# Single replacements in a nanobody designed against a viral type-2 restriction enzyme

The target was a viral type-2 restriction enzyme, or possibly one domain of it: MVKTMTIDEAAKYLRENGVKISKETLSDGIQAEKLPFGVCIETGRSRVFMIFKRLVDKWLEEREEL

The starting nanobody, numbered sequentially along its chain, was: EVQLVESGGGLVQPGGSLRLSCAASGRTSSILWMGWFRQAPGKGRELVASILTDNGYTYYPDSVEGRFTISRDNAKRMVYLQMNSLRAEDTAVYYCAALRLLPSGKLKWYWGQGTQVTVSS

Folding the sequences together gives this model.
């Protein structure tokens, strides 16, 4: 199953898992393709984000291996 | 690999309706998201409808909400865009797009070739 998160949900989830990140840093990182767990879709003058929980969990696991 | 082929574009009068189709083939089981973008001459590409392949959740920007409907037929690997109450400003090339999760863990975009929609008297 694919579960998605909003920017607000992802920022909260990441903080709960020890990654302190602002919503702005998270948004900018996804838009710049520096974070691998989501995409930014430009629509009109707005940004729409899709963040996949499965990919966030994978990214968190990879950090723990350090 | 994923191939996307659009159809259903054409010329229509203001107030009219048109239904676009997108046939997906190849490694479609790992597609997480499908949607429709449009691009008018001299303008940036704009998302007009999307659907998550797992739970069917849809999204529409304000410019088309209430007029456009995306739907999906998993058995036929088809995605549709029903466009109603068309306006001149809906004139654009419409692209089907898919976002696939690769075995490497990377997200990859796939695009169709586009289909022209022209709304004119």
């Amino acid at each position: 199953m694919v579960k998605t998160m909003t920017i607000d949900e992802a920022a909260k989830y990441l903080r709960e898992n020890g990654v302190k990140i602002s919503k702005e840093t998270l948004s900018d990182g996804i838009q710049a393709e520096k974070l691998p767990f989501g995409v930014c879709i430009e629509t009109g003058r707005s940004r729409v984000f899709m963040i996949f929980k499965r990919l966030v969990d994978k990214w968190l696991e990879e950090r723990e291996e350090l | 690999e994923v191939q996307l082929v659009e159809s259903g574009g054409g010329l229509v009068q203001p107030g009219g309706s048109l239904r676009l189709s997108c046939a997906a083939s190849g490694r479609t089981s790992s597609i997480l998201w499908m949607g429709w973008f449009r691009q008018a001459p001299g303008k940036g590409r704009e998302l007009v409808a999307s659907i998550l392949t797992d739970n069917g959740y849809t999204y529409y920007p304000d410019s088309v909400e209430g007029r456009f409907t995306i739907s999906r037929d998993n058995a036929k690997r088809m995605v549709y865009l029903q466009m109603n109450s068309l306006r001149a400003e809906d004139t654009a090339v419409y692209y089907c797009a898919a976002l696939r999760l690769l075995p490497s863990g990377k997200l990859k975009w796939y695009w169709g070739q586009g289909t022209q929609v022209t709304v004119s008297s």

All structures and outcomes below were predicted by computation, and none was tested in the laboratory.

## 1. N55H

The first replacement, N55H, fell in CDR2 of the binder, where the asparagine only grazed the target's V2. The mutant scored level with the starting design, which remained the working design. The histidine lay against the target's M1, but a contact at the very end of a chain, which is often mobile, may have been worth little.

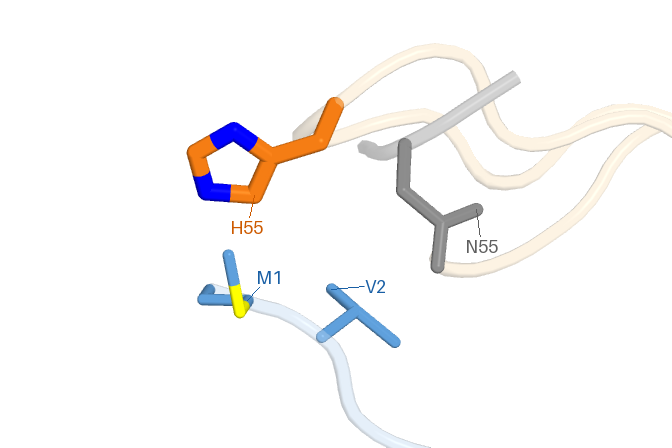
N55H beside target residues M1 and V2, with the old side chain in gray, the new one in orange and the target's residues in blue. These views use one predicted model apiece and draw its polar contacts as dashes; the description keeps to bonds found in a majority of the models.

## 2. N55Y

N55Y put a larger aromatic ring in place of the same asparagine, at the fringe of the target's V2. The predicted effect was neutral, and the replacement was not kept. The tyrosine merely brushed the target's M1, so most of its added surface apparently went unused.

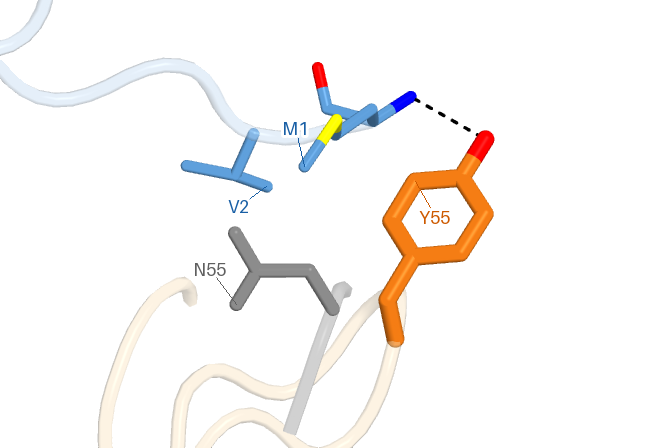
N55Y with target residues M1 and V2.

## 3. N55L

With N55L, the asparagine that skimmed the target's V2 became a nonpolar residue of similar size. This mutant neither gained nor lost ground in the prediction, and N55 stayed. The leucine touched V2 just as lightly, while a backbone hydrogen bond appeared elsewhere, between the binder's L47 and the target's E42. Position 55 seemed too peripheral for its chemistry to matter much.

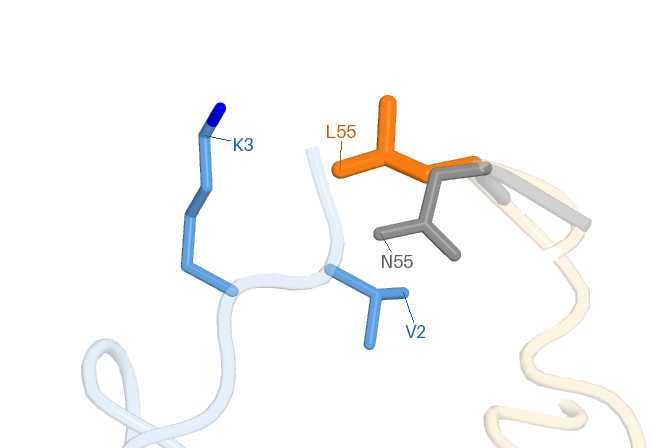
N55L with target residues V2 and K3.

## 4. Y59F

Y59F removed the hydroxyl from a CDR2 tyrosine that made faint contact with the target's V48. It was expected to make little difference, and the tyrosine was retained. The phenylalanine had no lasting contact with the target, which suggested that neither the hydroxyl nor the faint touch on V48 contributed much at this stage.

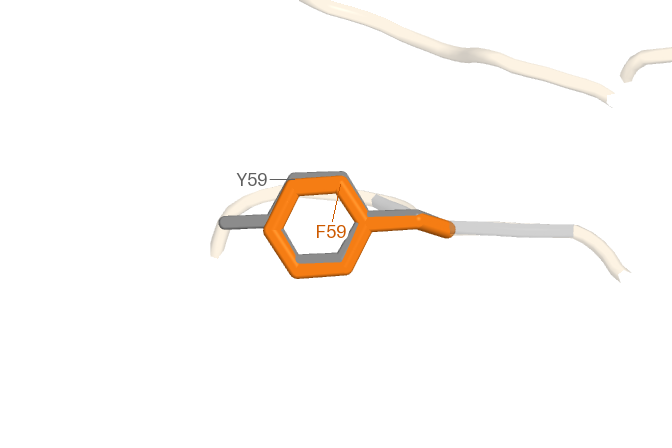
Y59F, with the old binder laid onto the new pose and no target residue near enough to be drawn.

## 5. G105D

In CDR3, G105D added an acidic side chain where a glycine had just reached the target's K58. The mutant came out ahead in the prediction and became the working design. The aspartate formed salt bridges with the target's R54 and K58 and rested against L55 and K58, all on a helix. The binder's L32 also gained contact with the target's V2. The likely source of the gain was the negative charge, now placed beside a basic patch that glycine could not engage.

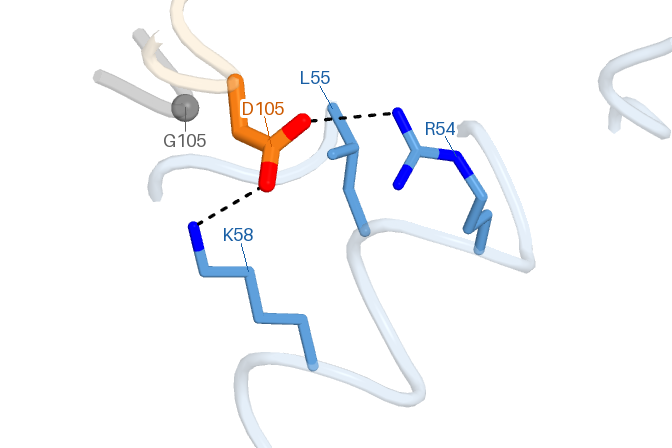
G105D with target residues R54, L55 and K58.

## 6. M34T

M34T shortened a CDR1 residue that had no consistent contact with the target. The predicted effect was positive, and T34 joined D105 in the working design.

The threonine did not engage the target either, but contacts shifted elsewhere. The binder's L52 met the target's M50, and its D54 lay against K3 and hydrogen-bonded to the backbone of T4, while its L107 left the target's V39. Because this position usually points into the nanobody core, the smaller residue may have acted indirectly, by changing how the loops were seated.

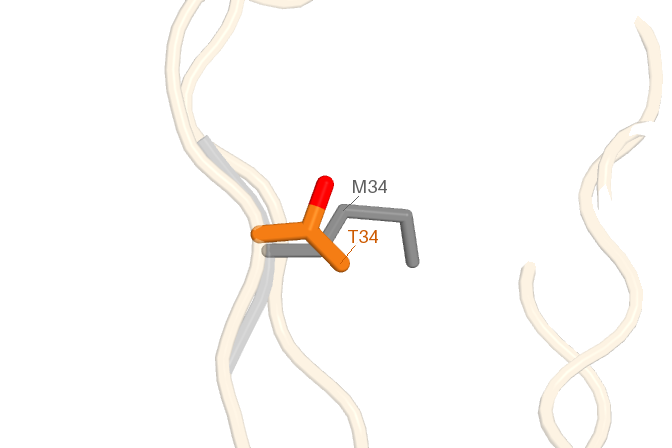
M34T, with no target residue near enough to be drawn.

## 7. D105R

D105R reversed the charge of the aspartate that paired with the target's R54 and K58 and leaned on L55. The mutant scored far below the working design and was discarded.

The arginine still touched K58 and found a salt bridge with the target's E62, but the bridges to the basic patch were gone. The binder's L32, L52 and D54 lost their recently acquired links to the target's V2, M50 and T4 backbone, respectively. A hydrogen bond to the target's T43 and a contact with V39 did not compensate. A positive charge beside R54 and K58 was probably unfavorable, even with an acidic partner in reach.

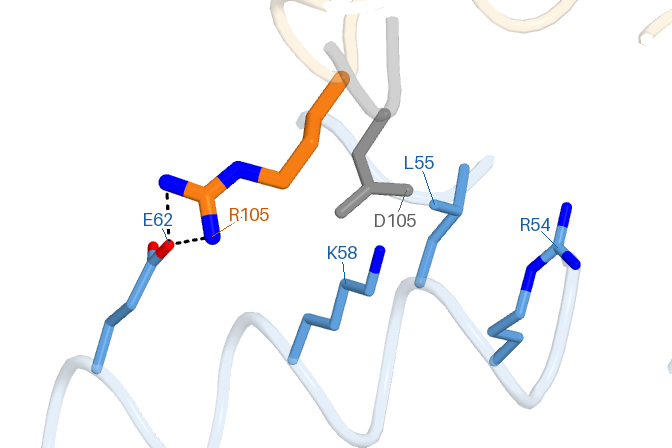
D105R with target residues R54, L55, K58 and E62.

## 8. K108R

K108R exchanged one basic residue for another at a CDR3 position with no stable target contact. The prediction was essentially unchanged, so the lysine stayed. The arginine likewise remained clear of the target, and with the charge conserved there was presumably little to distinguish the two.

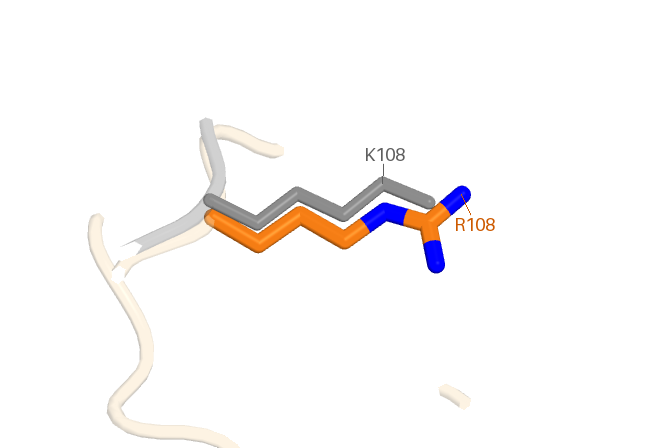
K108R, with no target residue within drawing range.

## 9. L32F

L32F enlarged the CDR1 leucine that sat against the target's V2 and F52. The replacement was expected to hurt badly and was not carried forward. The phenylalanine kept both partners, but the binder's D54 lost its contacts with the target's K3 and T4, including a hydrogen bond to T4. The bulkier ring may have disturbed the fit of the target's N-terminal segment against CDR2.

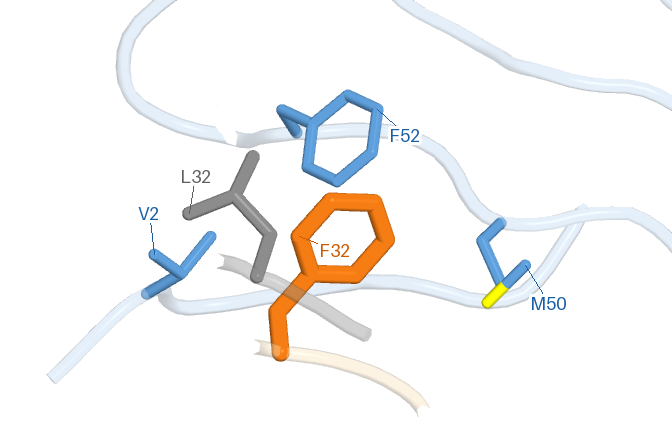
L32F with target residues V2, M50 and F52.

## 10. D105K

D105K placed a lysine where the aspartate bridged to the target's R54 and K58 and touched L55. This mutant fell far behind in the prediction, and D105 was retained.

The lysine lay against K58 without forming a salt bridge. Elsewhere, the binder's D54 shifted from the target's K3 and T4 backbone to V2, its L52 left M50, and its L107 regained V39. With both basic residues faring so poorly, charge complementarity was the simplest explanation for the preference at position 105.

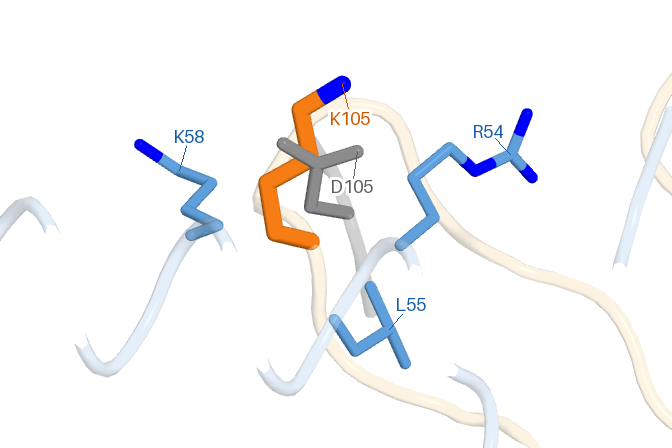
D105K with target residues R54, L55 and K58.

## 11. L107M

The CDR3 leucine altered by L107M nestled against the target's G38, F52 and L55. The mutant scored about the same as the working design, which kept its leucine. Methionine preserved those contacts and added the target's V39, and the binder's D54 picked up V2. A flexible nonpolar chain of similar volume seemed to fill the site about equally well, and the extra contacts brought no evident advantage.

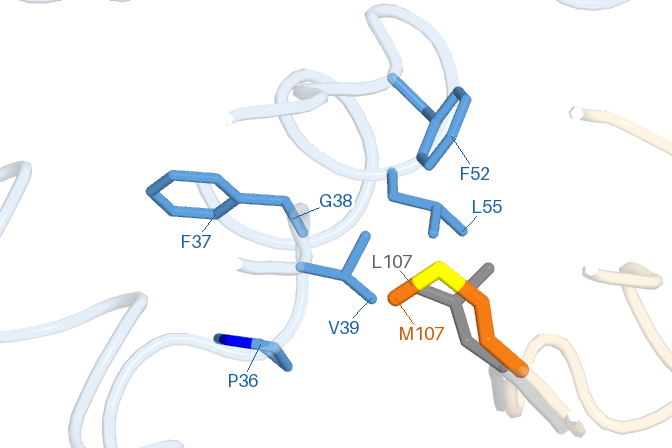
L107M with target residues P36, F37, G38, V39, F52 and L55.

## 12. L107Y

L107Y introduced an aromatic ring at the same site, where the leucine met the target's G38, F52 and L55. The predicted effect was strongly negative, and the mutant was set aside. The tyrosine hydrogen-bonded to the backbone of G38 and touched the target's V39, F52 and L55, so the contacts alone did not account for the drop. Given that methionine was tolerated, a rigid ring with a polar tip may have fitted this nonpolar site poorly.

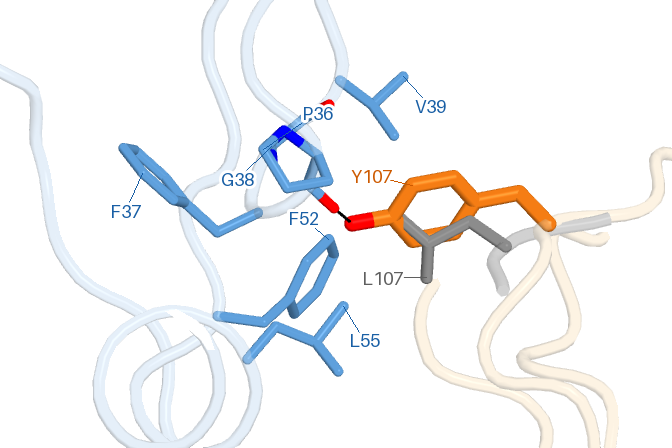
L107Y with target residues P36, F37, G38, V39, F52 and L55.

## 13. L101Y

L101Y replaced another CDR3 leucine, whose partner was the target's L55. It scored well below the working design, a large loss, and L101 stayed. The tyrosine still touched L55, but CDR2 lost ground: the binder's L52 parted from the target's M50, and its D54 from K3 and the T4 backbone. The ring perhaps needed more room than the site offered and shifted the binder as a whole.

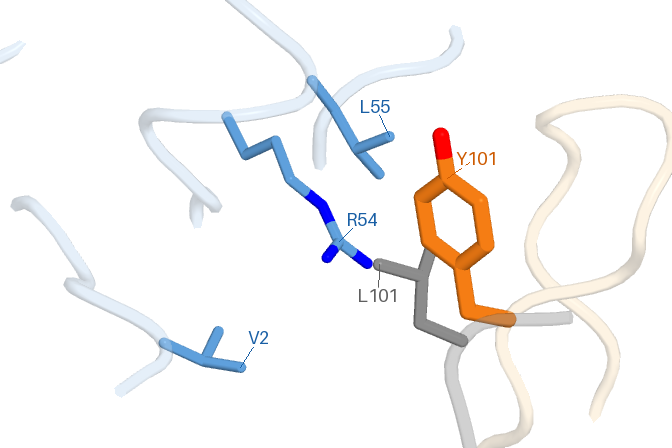
L101Y with target residues V2, R54 and L55.

## 14. Y57N

In CDR2, Y57N substituted a small polar residue for a tyrosine that had no persistent contact with the target. The replacement was expected to help and entered the working design alongside T34 and D105.

The asparagine also stayed clear of the target. A backbone hydrogen bond from the binder's L47 to the target's T43, seen in the starting design, reappeared. Asparagine may have suited the shape of the loop, although the contacts offered no direct explanation.

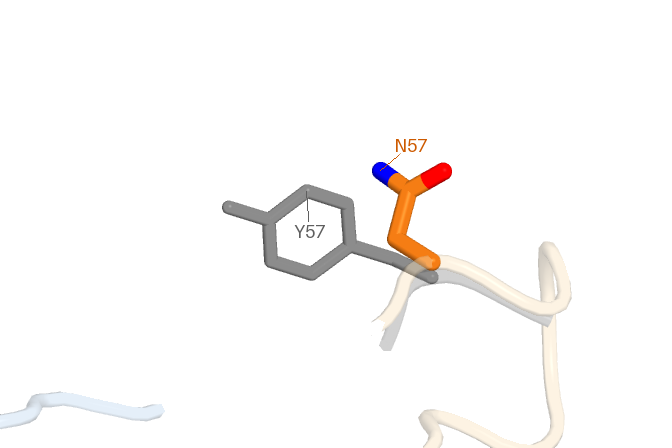
Y57N, with no target residue close enough to be shown.

## 15. L32D

L32D put a charge in place of the leucine lying against the target's V2 and F52. The mutant came out behind in the prediction and was dropped.

The aspartate hydrogen-bonded to the backbone of V2 and still touched F52, while CDR3 contacts rearranged. The binder's L101 gained the target's V2, F52 and R54, but its D105 no longer rested against K58, nor its L107 against L55. The framework residue L47 also left the target's I41. Taken with L32F, this suggested that the site needed a side chain both nonpolar and moderate in size.

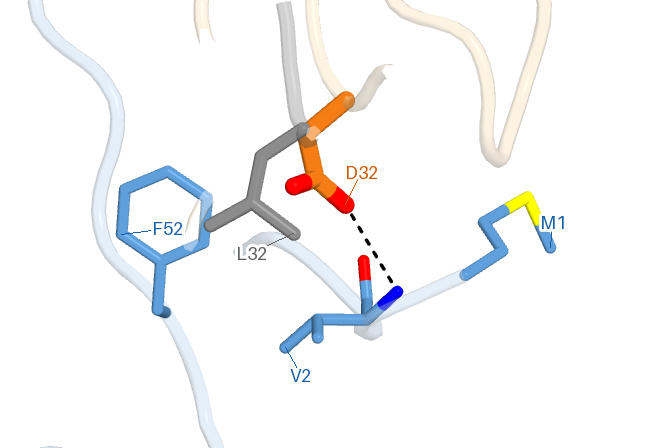
L32D with target residues M1, V2 and F52.

## 16. W33F

W33F reduced the CDR1 tryptophan that covered the target's I41 and M50. The predicted effect was negative, so the tryptophan was kept. Phenylalanine reached the same residues, and the binder's Y59 gained the target's T43. However, the binder's L47 lost its hydrogen bond to T43, and its L99 lost contact with M50. The broader indole probably filled this nonpolar surface more completely and supported the surrounding contacts.

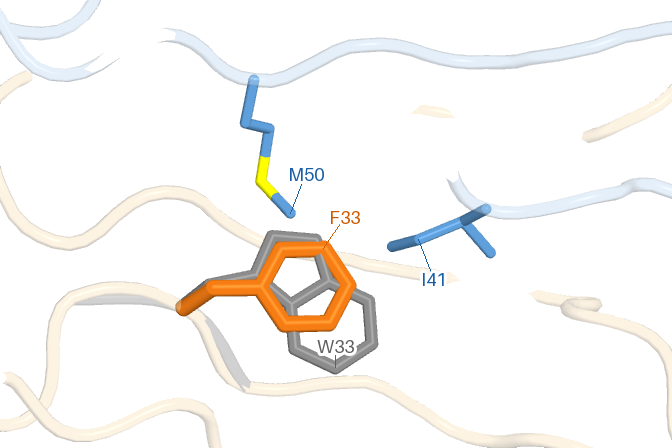
W33F with target residues I41 and M50.

## 17. Y59W

Y59W enlarged the CDR2 tyrosine, which by this stage rested on the target's V48. The mutant scored on a par with the working design and was not adopted. Tryptophan kept V48 and extended to the target's T43. The site evidently had room for a larger ring but seemed to gain little from it.

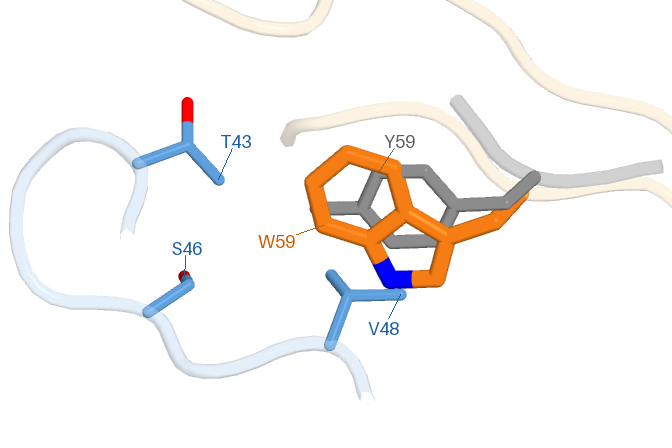
Y59W with target residues T43, S46 and V48.

## 18. Y59V

Y59V exchanged the same tyrosine, lying on the target's V48, for a short branched residue. It was expected to hurt, and Y59 remained. Valine still touched V48, but the hydrogen bond between the binder's L47 and the target's T43 disappeared, as did the contact of the binder's L99 with M50. Since phenylalanine and tryptophan had both been tolerated, an aromatic ring here may have helped to brace the interface.

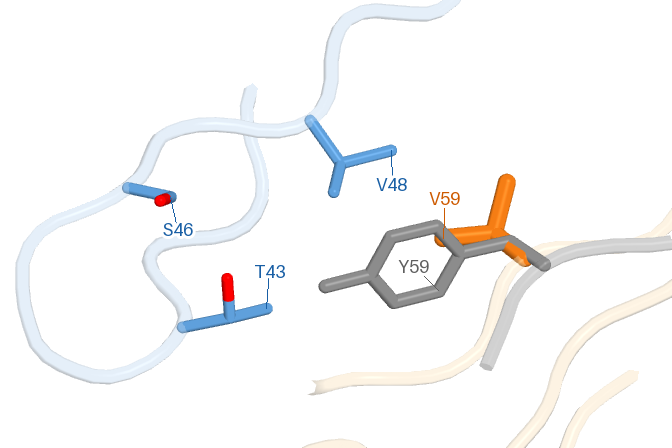
Y59V with target residues T43, S46 and V48.

## The final design and the preferences of the target

The best design combined M34T, Y57N and G105D. It scored far above the starting nanobody, and its interface was predicted with confidence.

Its sequence was: EVQLVESGGGLVQPGGSLRLSCAASGRTSSILWTGWFRQAPGKGRELVASILTDNGNTYYPDSVEGRFTISRDNAKRMVYLQMNSLRAEDTAVYYCAALRLLPSDKLKWYWGQGTQVTVSS

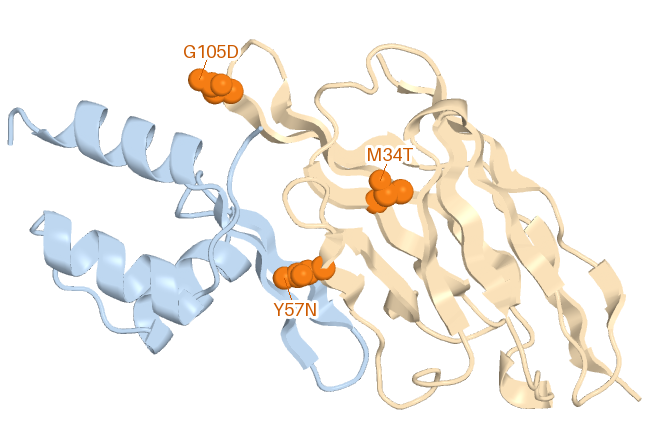
The whole final complex, with the target in pale blue, the binder in pale orange and the side chains that differ from the start as orange spheres.

The predictions favored nonpolar coverage of the target's strands. The binder's W33, F37, L47 and W109 gathered around the target's I41, while its W33, L52 and L99 covered M50. The target's F52 was met by the binder's L32, L99 and L107, and its L55 by L101 and L107. Among the positions varied, tryptophan was preferred at 33, an aromatic ring at 59, leucine at 32 and 101, and leucine or methionine at 107.

Polar contacts flanked this surface. The predictions favored an acidic residue at binder position 105, facing the target's R54 and K58. The binder's D54 was never varied, but its hydrogen bonding to the target's T4 was diminished in several of the poorest mutants. Away from direct contact, threonine at 34 and asparagine at 57 were preferred, probably for indirect reasons, whereas the replacements tried at 55 and 108 made little difference.

The predictions disfavored a positive charge at binder position 105, the aromatic rings tried at 32, 101 and 107, an acidic residue at 32, and a smaller side chain at 33 or a short one at 59. Matching the charge and size of each site appeared to matter more than simply adding contacts.